Scientist: The target is an NYN domain-containing protein from unclassified Verrucomicrobiota: MRYEAAHLLVDGYSIIYAWPPLRAALRRNLEGARDRLVAALTPIQDATGIRVTIVFDSRHGSRVSAGELPAGVDVVFTRKGMTADGWIERVVARAGTPAQFLAATNDHAEATMVRSLGGQVITAEELQDWLESETDAVRRTVVRLRENDHERFLRGDG

The starting minibinder is: ETLLELLDELADDLGAPEEIVRLSRFDPPDPPGSPEEAAEAILENLGEDESVPLPNGIRVSFSPPPDAAAPAAKDPEIRAKLARAYELAAELQ

Computed backbone of the complex, before any changes:
């Protein structure tokens, strides 16, 4: 396992701005960019069993849609005046075992605070590398399963 | 009016500087059976850190909690807004 944590806490807009495809999607509409981030992070939870919570501050729009409610991934919207990093820091600070949390953020001050509280931190780049690694592993597994099914059923080449 | 806008208004009305909305489809708890029951549950939990479940995987709490005995907590308009939050949560698709 690349990271030893039980719960990944993601600063949603920080990641969206850091990943060019998601930042580009944000220009079209905010809701769509959020939906894409939620979908992009689902493989980590599926592959690792680490619980994923994505936190959005409510500075921009407040419409909630069904596209933001995927199975197994939690989404949190803070009220105006509470930042996503403030919410994350509070969760880690209240924890009985802060080390269970892995916070994804590019904000240096947030990273320092989370670590001082006993939590773990990764950057948006580290999260992207992790996601690509898990996606590649899933892709290789699917190819092997298709090859095994093909041979077992003796359906011929192609 | 959206669910988050209504909850932001309620936080101001109740004097709660923070409100927390959590959206999850992973094993969500059962919500109260009606808008009126949801309003009562939210008002009863104002002094606690626990969130109240609403339809479609939504959970709501206000923090730090306002005084549950305050006149705002008994205001019919606030109760109507809380019942409306249930309806908005139920309408999500």
């Amino acid at each position: 396992m690349r990271y030893e944590a039980a719960h990944l806490l993601v600063d949603g807009y920080s990641i969206i701005y850091a990943w060019p495809p998601l930042r580009a999607a944000l220009r079209r509409n905010l809701e769509g960019a959020r939906d894409r981030l939620v979908a992009a992070l689902t493989p980590i939870q599926d592959a690792t069993g680490i619980r994923v919570t994505i936190v959005f501050d409510s500075r921009h729009g407040s419409r909630v849609s069904a596209g933001e409610l995927p199975a197994g991934v939690d989404v949190v919207f803070t009220r105006k005046g509470m930042t996503a990093d403030g919410w994350i820091e509070r969760v880690v600070a209240r924890a009985g075992t802060p080390a269970q949390f892995l916070a994804a953020t590019n904000d240096h001050a947030e990273a320092t605070m989370v670590r001082s509280l006993g939590g773990q931190v990764i950057t948006a780049e580290e999260l992207q590398d992790w996601l690509e690694s898990e996606t590649d592993a899933v892709r290789r597994t699917v190819v092997r399963l298709r090859e095994n099914d093909h041979e077992r059923f003796l359906r011929g080449d192609g | 009016e959206t669910l988050l806008e209504l909850l932001d208004e309620l936080a101001d009305d109740l004097g709660a500087p923070e409100e927390i909305v959590r959206l999850s489809r992973f094993d969500p708890p059962d919500p109260p059976g009606s808008p009126e029951e949801a309003a009562e549950a939210i008002l009863e939990n104002l002094g606690e850190d626990e969130s109240v479940p609403l339809p479609n995987g939504i959970r709501v709490s206000f923090s730090p909690p306002p005084d549950a005995a305050a006149p705002a907590a008994k205001d019919p308009e606030i109760r109507a807004k809380l019942a409306r939050a249930y309806e908005l949560a139920a309408e999500l698709q």

How does it sit?

Colleague: All structures and binding changes here are computed, not measured. The binder's first strand runs along a target strand, with V21 and L23 making backbone hydrogen bonds to target F77 and V75. On the binder's first helix, L4 rests against target S62, V64 and F77, while D8 and D12 form salt bridges with target R79. Binder E18 pairs with target R90.

Scientist: If the L4M/P17A/L23M variant were built, would it outbind the starting design?

Colleague: Probably not; it is predicted to fall short. Binder L4 and L23 both cover target V64 and F77, and P17's backbone bonds to target R79. Flexible methionines may fit less snugly, but the variant has no reliable placement to check.

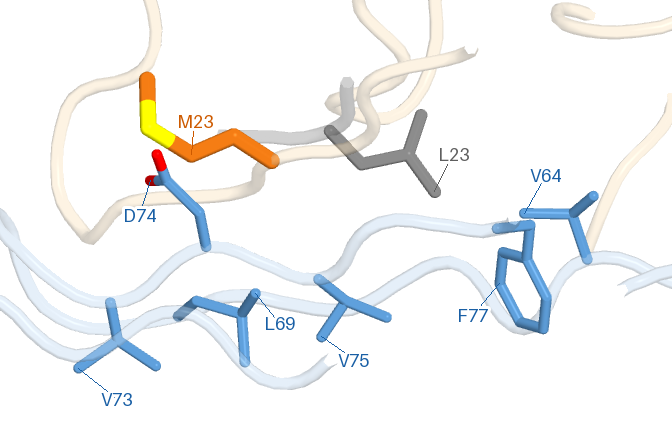
L23M near target V64, L69, V75 and F77, with the old side chain gray, the new one orange and target residues blue. Dashes in these pictures mark polar contacts in a single prediction; the text counts only contacts that most of the models share.

Scientist: Suppose someone swapped in L14F/A73P/L92A. An upgrade?

Colleague: No, a predicted downgrade, with an uncertain pose. Of these binder residues, only L92 steadily touches the target, at V64. Alanine would shorten that reach, and proline could disrupt the binder's third helix.

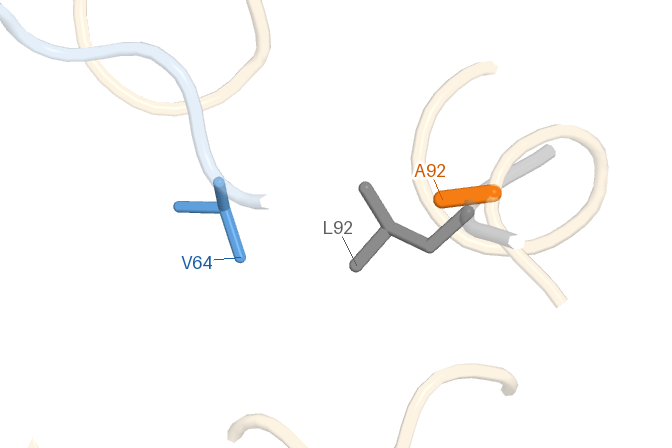
L92A near target V64, overlaid on the starting pose.

Scientist: Briefly, how does R22K/S63G change binding?

Colleague: It erodes predicted binding. Binder R22 lies against target V76, while S63 makes no lasting contact. Lysine keeps the charge and glycine loosens a loop, but with no dependable pose, the cause is unclear.

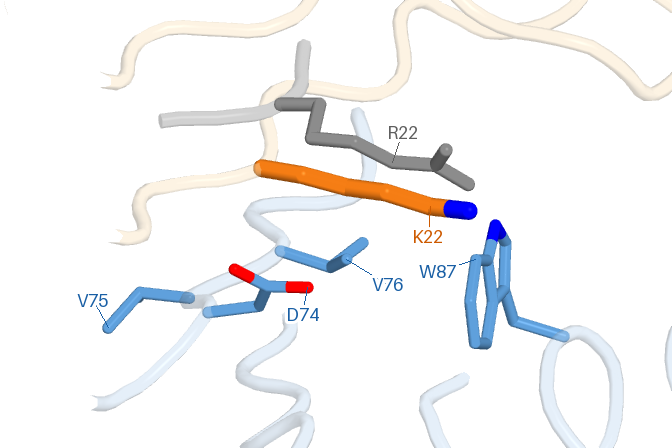
R22K near target D74, V75, V76 and W87.

Scientist: True or false: L4T/A11D/R25L strengthens binding.

Colleague: False; modelled binding gets weaker, and the placement is doubtful. Leucine cannot reproduce binder R25's side-chain hydrogen bond to the backbone of target L69. Threonine shrinks binder L4, and aspartate puts a charge where A11 meets target R79.

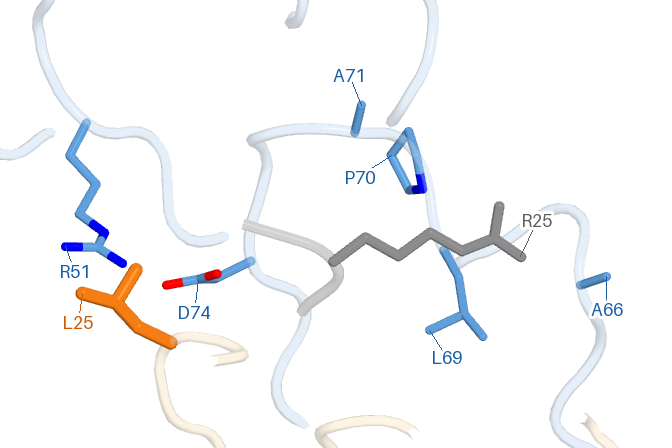
R25L near target A66, L69 and P70, overlaid on the starting pose.

Scientist: Would L4M/E19V/R22K/S63G beat the starting design?

Colleague: Most likely, by the prediction, so it becomes the parent for further changes. Binder M4 keeps target S62 and F77, trading V64 for T78 and R79. V19 and K22 preserve contact with target R79 and V76, respectively, and G63 stays clear. Valine's preference for strands may help. R22K/S63G lost on its own, so context evidently matters.

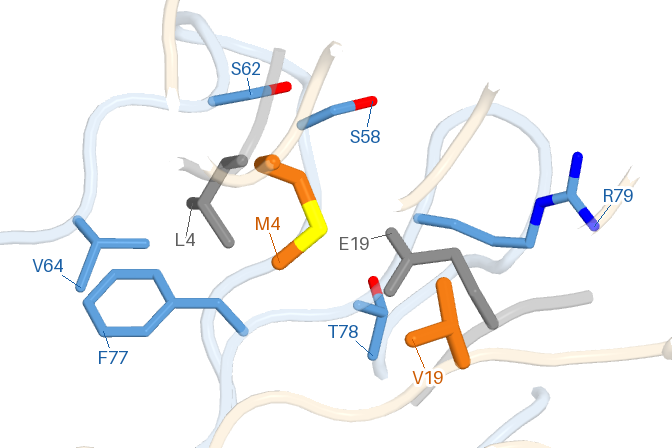
L4M and E19V near target S62, F77, T78 and R79.

Scientist: Would swapping in M4D/E18L/R25Q be an upgrade?

Colleague: Yes, a predicted upgrade and the new parent, with a shifted pose. Where methionine only packed, binder D4 forms a salt bridge with target R79 and a hydrogen bond to V64's backbone. Binder L18 gives up glutamate's bridge to target R90 but gains backbone bonds to R79 and K80. Q25 leaves target A66 and L69 for E68, and binder D12 switches from target R79 to K80. Matching acids to this basic patch plausibly helps, though no change is isolated.

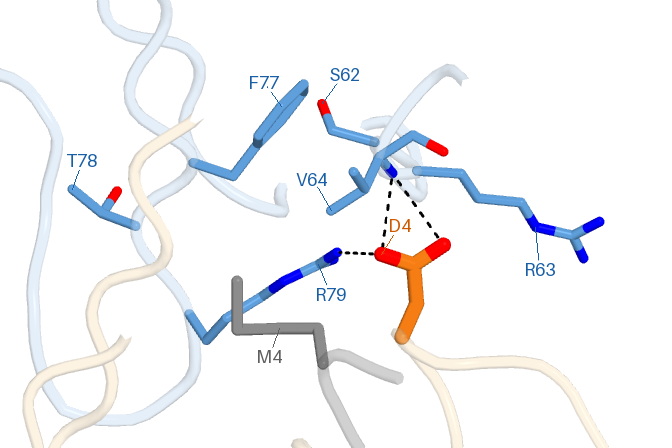
M4D near target R63, V64 and R79.

Scientist: What does D4R/Q25R/Q93D do to binding?

Colleague: It erodes predicted binding severely, leaving no credible pose. Arginine replaces binder D4's acid with a positive charge beside target R63 and R79, suggesting repulsion. Binder Q25, against target E68, and Q93, grazing target A66, change too and may contribute.

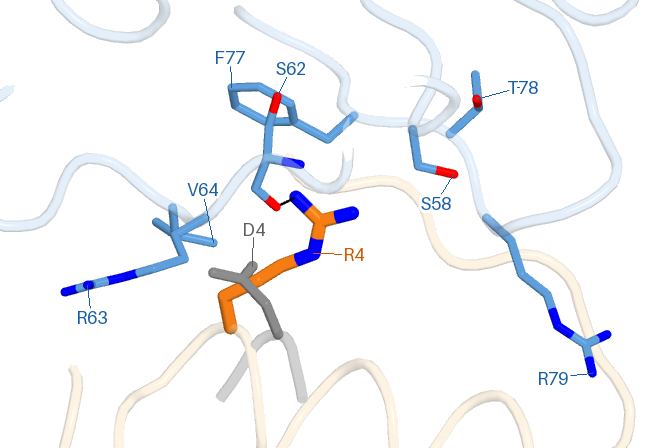
D4R near target R63, V64 and R79.

Scientist: True or false: V19L/V21L/L92Y tightens binding.

Colleague: False; computed binding gets much weaker, and the pose is unresolved. Binder V19 sits against target M82 and W87, and V21 against V76. Leucine is longer and less suited to strands, so it may disturb that fit. Binder L92 only brushes target V64 and A66.

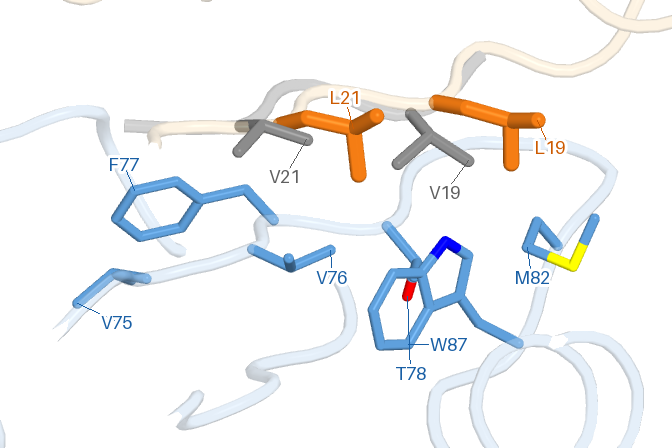
V19L and V21L near target V76, M82 and W87, overlaid on the parent's pose.

Scientist: If D27F/P65D were built, would it beat the parent?

Colleague: Most likely; it is predicted to bind better and takes over as parent. Neither binder loop position holds the target before or after, so the effect looks indirect. Binder D8 and A11 gain contact with target K80, and K22 bonds to target S65, while L18's backbone bond to K80 is among the losses.

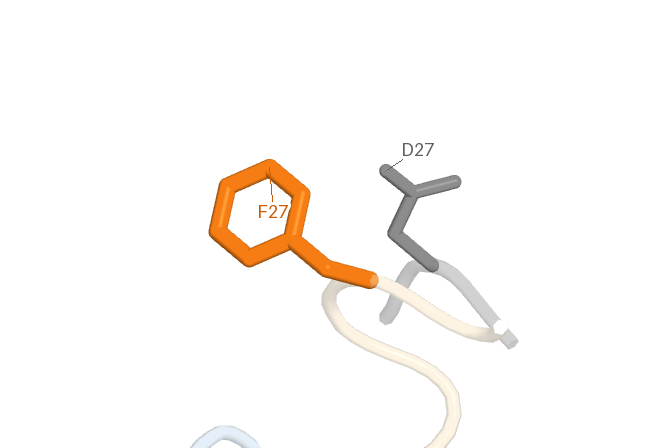
D27F, with no target residue close enough to draw.

Scientist: Suppose I20D/L23A/P64V went in. Any upgrade?

Colleague: No, a steep predicted downgrade, with no trustworthy pose. Binder I20 packs against target V64 and pairs with F77's backbone, a hydrophobic setting where aspartate is probably costly. The other changes alter binder L23's contact with target D74 and P64's with target R90.

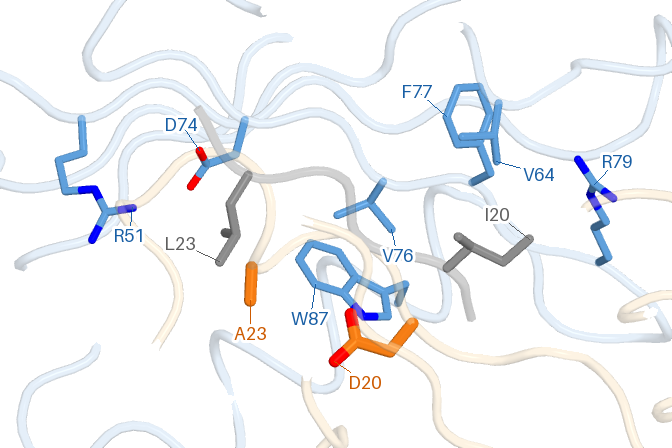
I20D and L23A near target V64, D74 and F77, overlaid on the parent's pose.

Scientist: How does L18E/K22R/S24T affect binding?

Colleague: It erodes binding sharply in the model, which cannot place the variant reliably. Binder L18 lies along target R79. K22 bonds to target S65, G67 and V75, and S24 to G72 and D74. Arginine and threonine retain similar chemistry, but their bulk may upset this network.

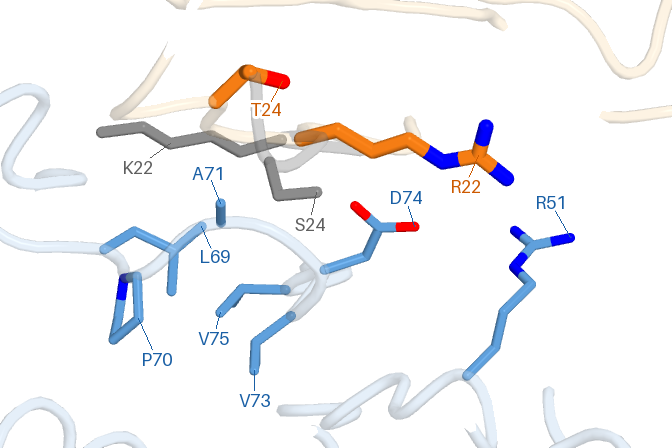
K22R and S24T near target L69, A71, D74 and V75.

Scientist: True or false: V19E/K22R/A73P/L92A improves binding.

Colleague: False; expected binding gets far weaker, with no settled pose. Glutamate puts a charge where binder V19 meets target W87, and K22's network is again at risk. Binder A73 is off the interface, though proline may strain its helix, and L92 has little contact to lose.

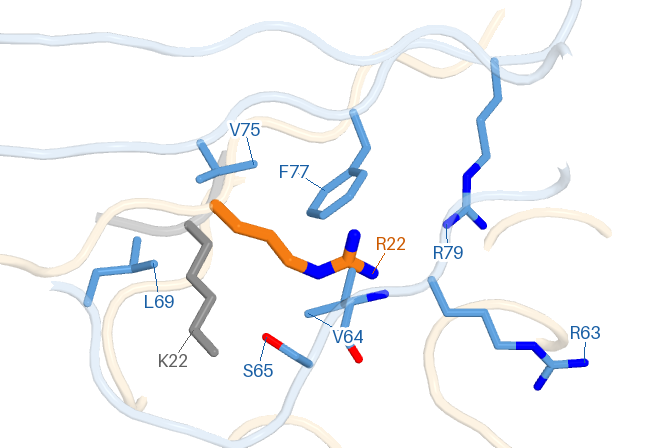
K22R near target S65, L69 and V75, overlaid on the parent's pose.

Scientist: Would a P28V/A83E variant outdo the parent?

Colleague: Probably not; it is predicted to fall far short. Neither binder position steadily touches the target in either design, so contacts don't explain this. Losing proline might loosen the loop.

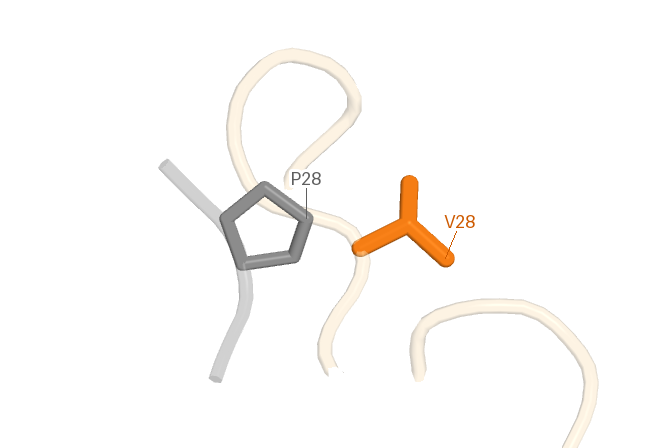
P28V, with no target residue within drawing range.

Scientist: And swapping in L14F/A83E/A85V, is that an upgrade?

Colleague: Yes, a computed upgrade, and it becomes the parent. These binder helix positions all stay off the interface. K22's bond to target S65 and F26's contact with target A71 actually disappear, so contacts don't explain the gain. Larger hydrophobic side chains might steady the fold. L14F and A83E each appeared in a weaker variant, so neither guarantees a loss.

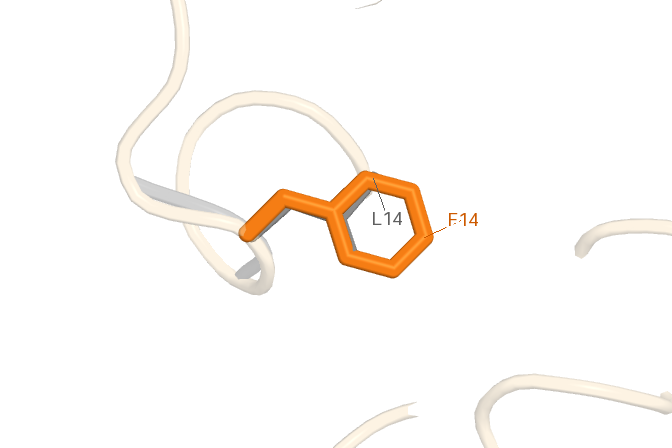
L14F, with no target residue near enough to show.

Scientist: What does D8V/D49S do?

Colleague: It erodes predicted binding heavily, and the pose becomes uncertain. Binder D8 forms a salt bridge with target R79, and D49 with target R90 and R94. Neutral replacements cannot keep these bridges, a likely cause, though their shares are unknown.

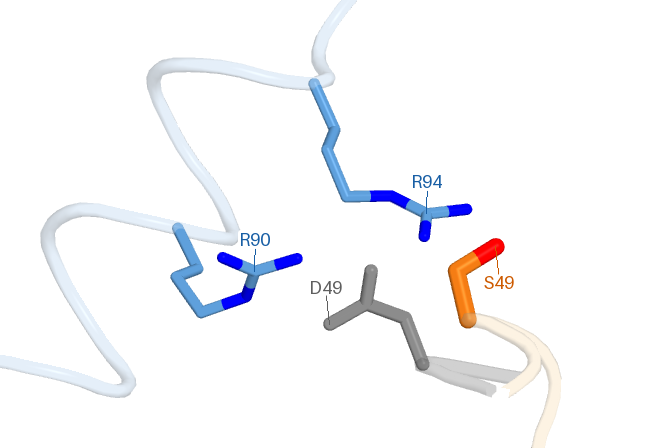
D49S near target R90 and R94, overlaid on the parent's pose.

Scientist: True or false: A16P/P17L/K22Y/F27W strengthens binding.

Colleague: False; predicted binding gets much weaker, without a convincing pose. Tyrosine probably cannot mimic binder K22's bonds to the backbone of target S65 and G67. Binder A16, P17 and F27 only skim the target, though moving a proline could reshape the loop before the strand.

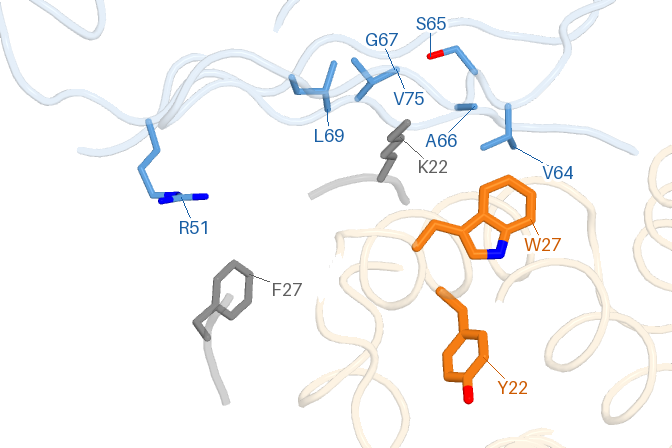
K22Y and F27W near target R51, S65, G67 and L69, overlaid on the parent's pose.

Scientist: Which design is best overall?

Colleague: The one carrying L4D/L14F/E18L/E19V/R22K/R25Q/D27F/S63G/P65D/A83E/A85V, predicted to bind far better than the start, with a confidently modelled interface: ETLDELLDELADDFGAPLVIVKLSQFFPPDPPGSPEEAAEAILENLGEDESVPLPNGIRVSFGPDPDAAAPAAKDPEIRAKLERVYELAAELQ

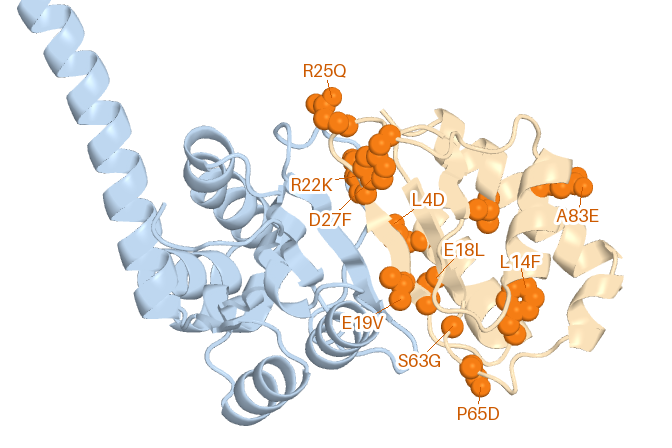
The final complex, with the target pale blue, the binder pale orange and side chains that differ from the start as orange spheres.

Scientist: So what does this target want from a binder?

Colleague: The predictions favor a strand whose backbone pairs with the target's, through binder L18, I20 and K22 to target R79, F77 and V75. Its side chains are hydrophobic at 18 through 21, with V19 on target W87, I20 on V64 and V21 on V76. Lysine at 22 and serine at 24 then bond to the target's loop and the start of its strand.

Around that, they favor acids facing the target's basic residues: binder D4 and D8 for R79, D12 for K80, and D49 for R90 and R94.

They argue against reversing or removing those charges, putting acids at binder 18 through 20, or enlarging 19, 21, 22 and 24. Since the changes came in groups, these are inferences, and positions away from the interface can also sway predicted binding in either direction.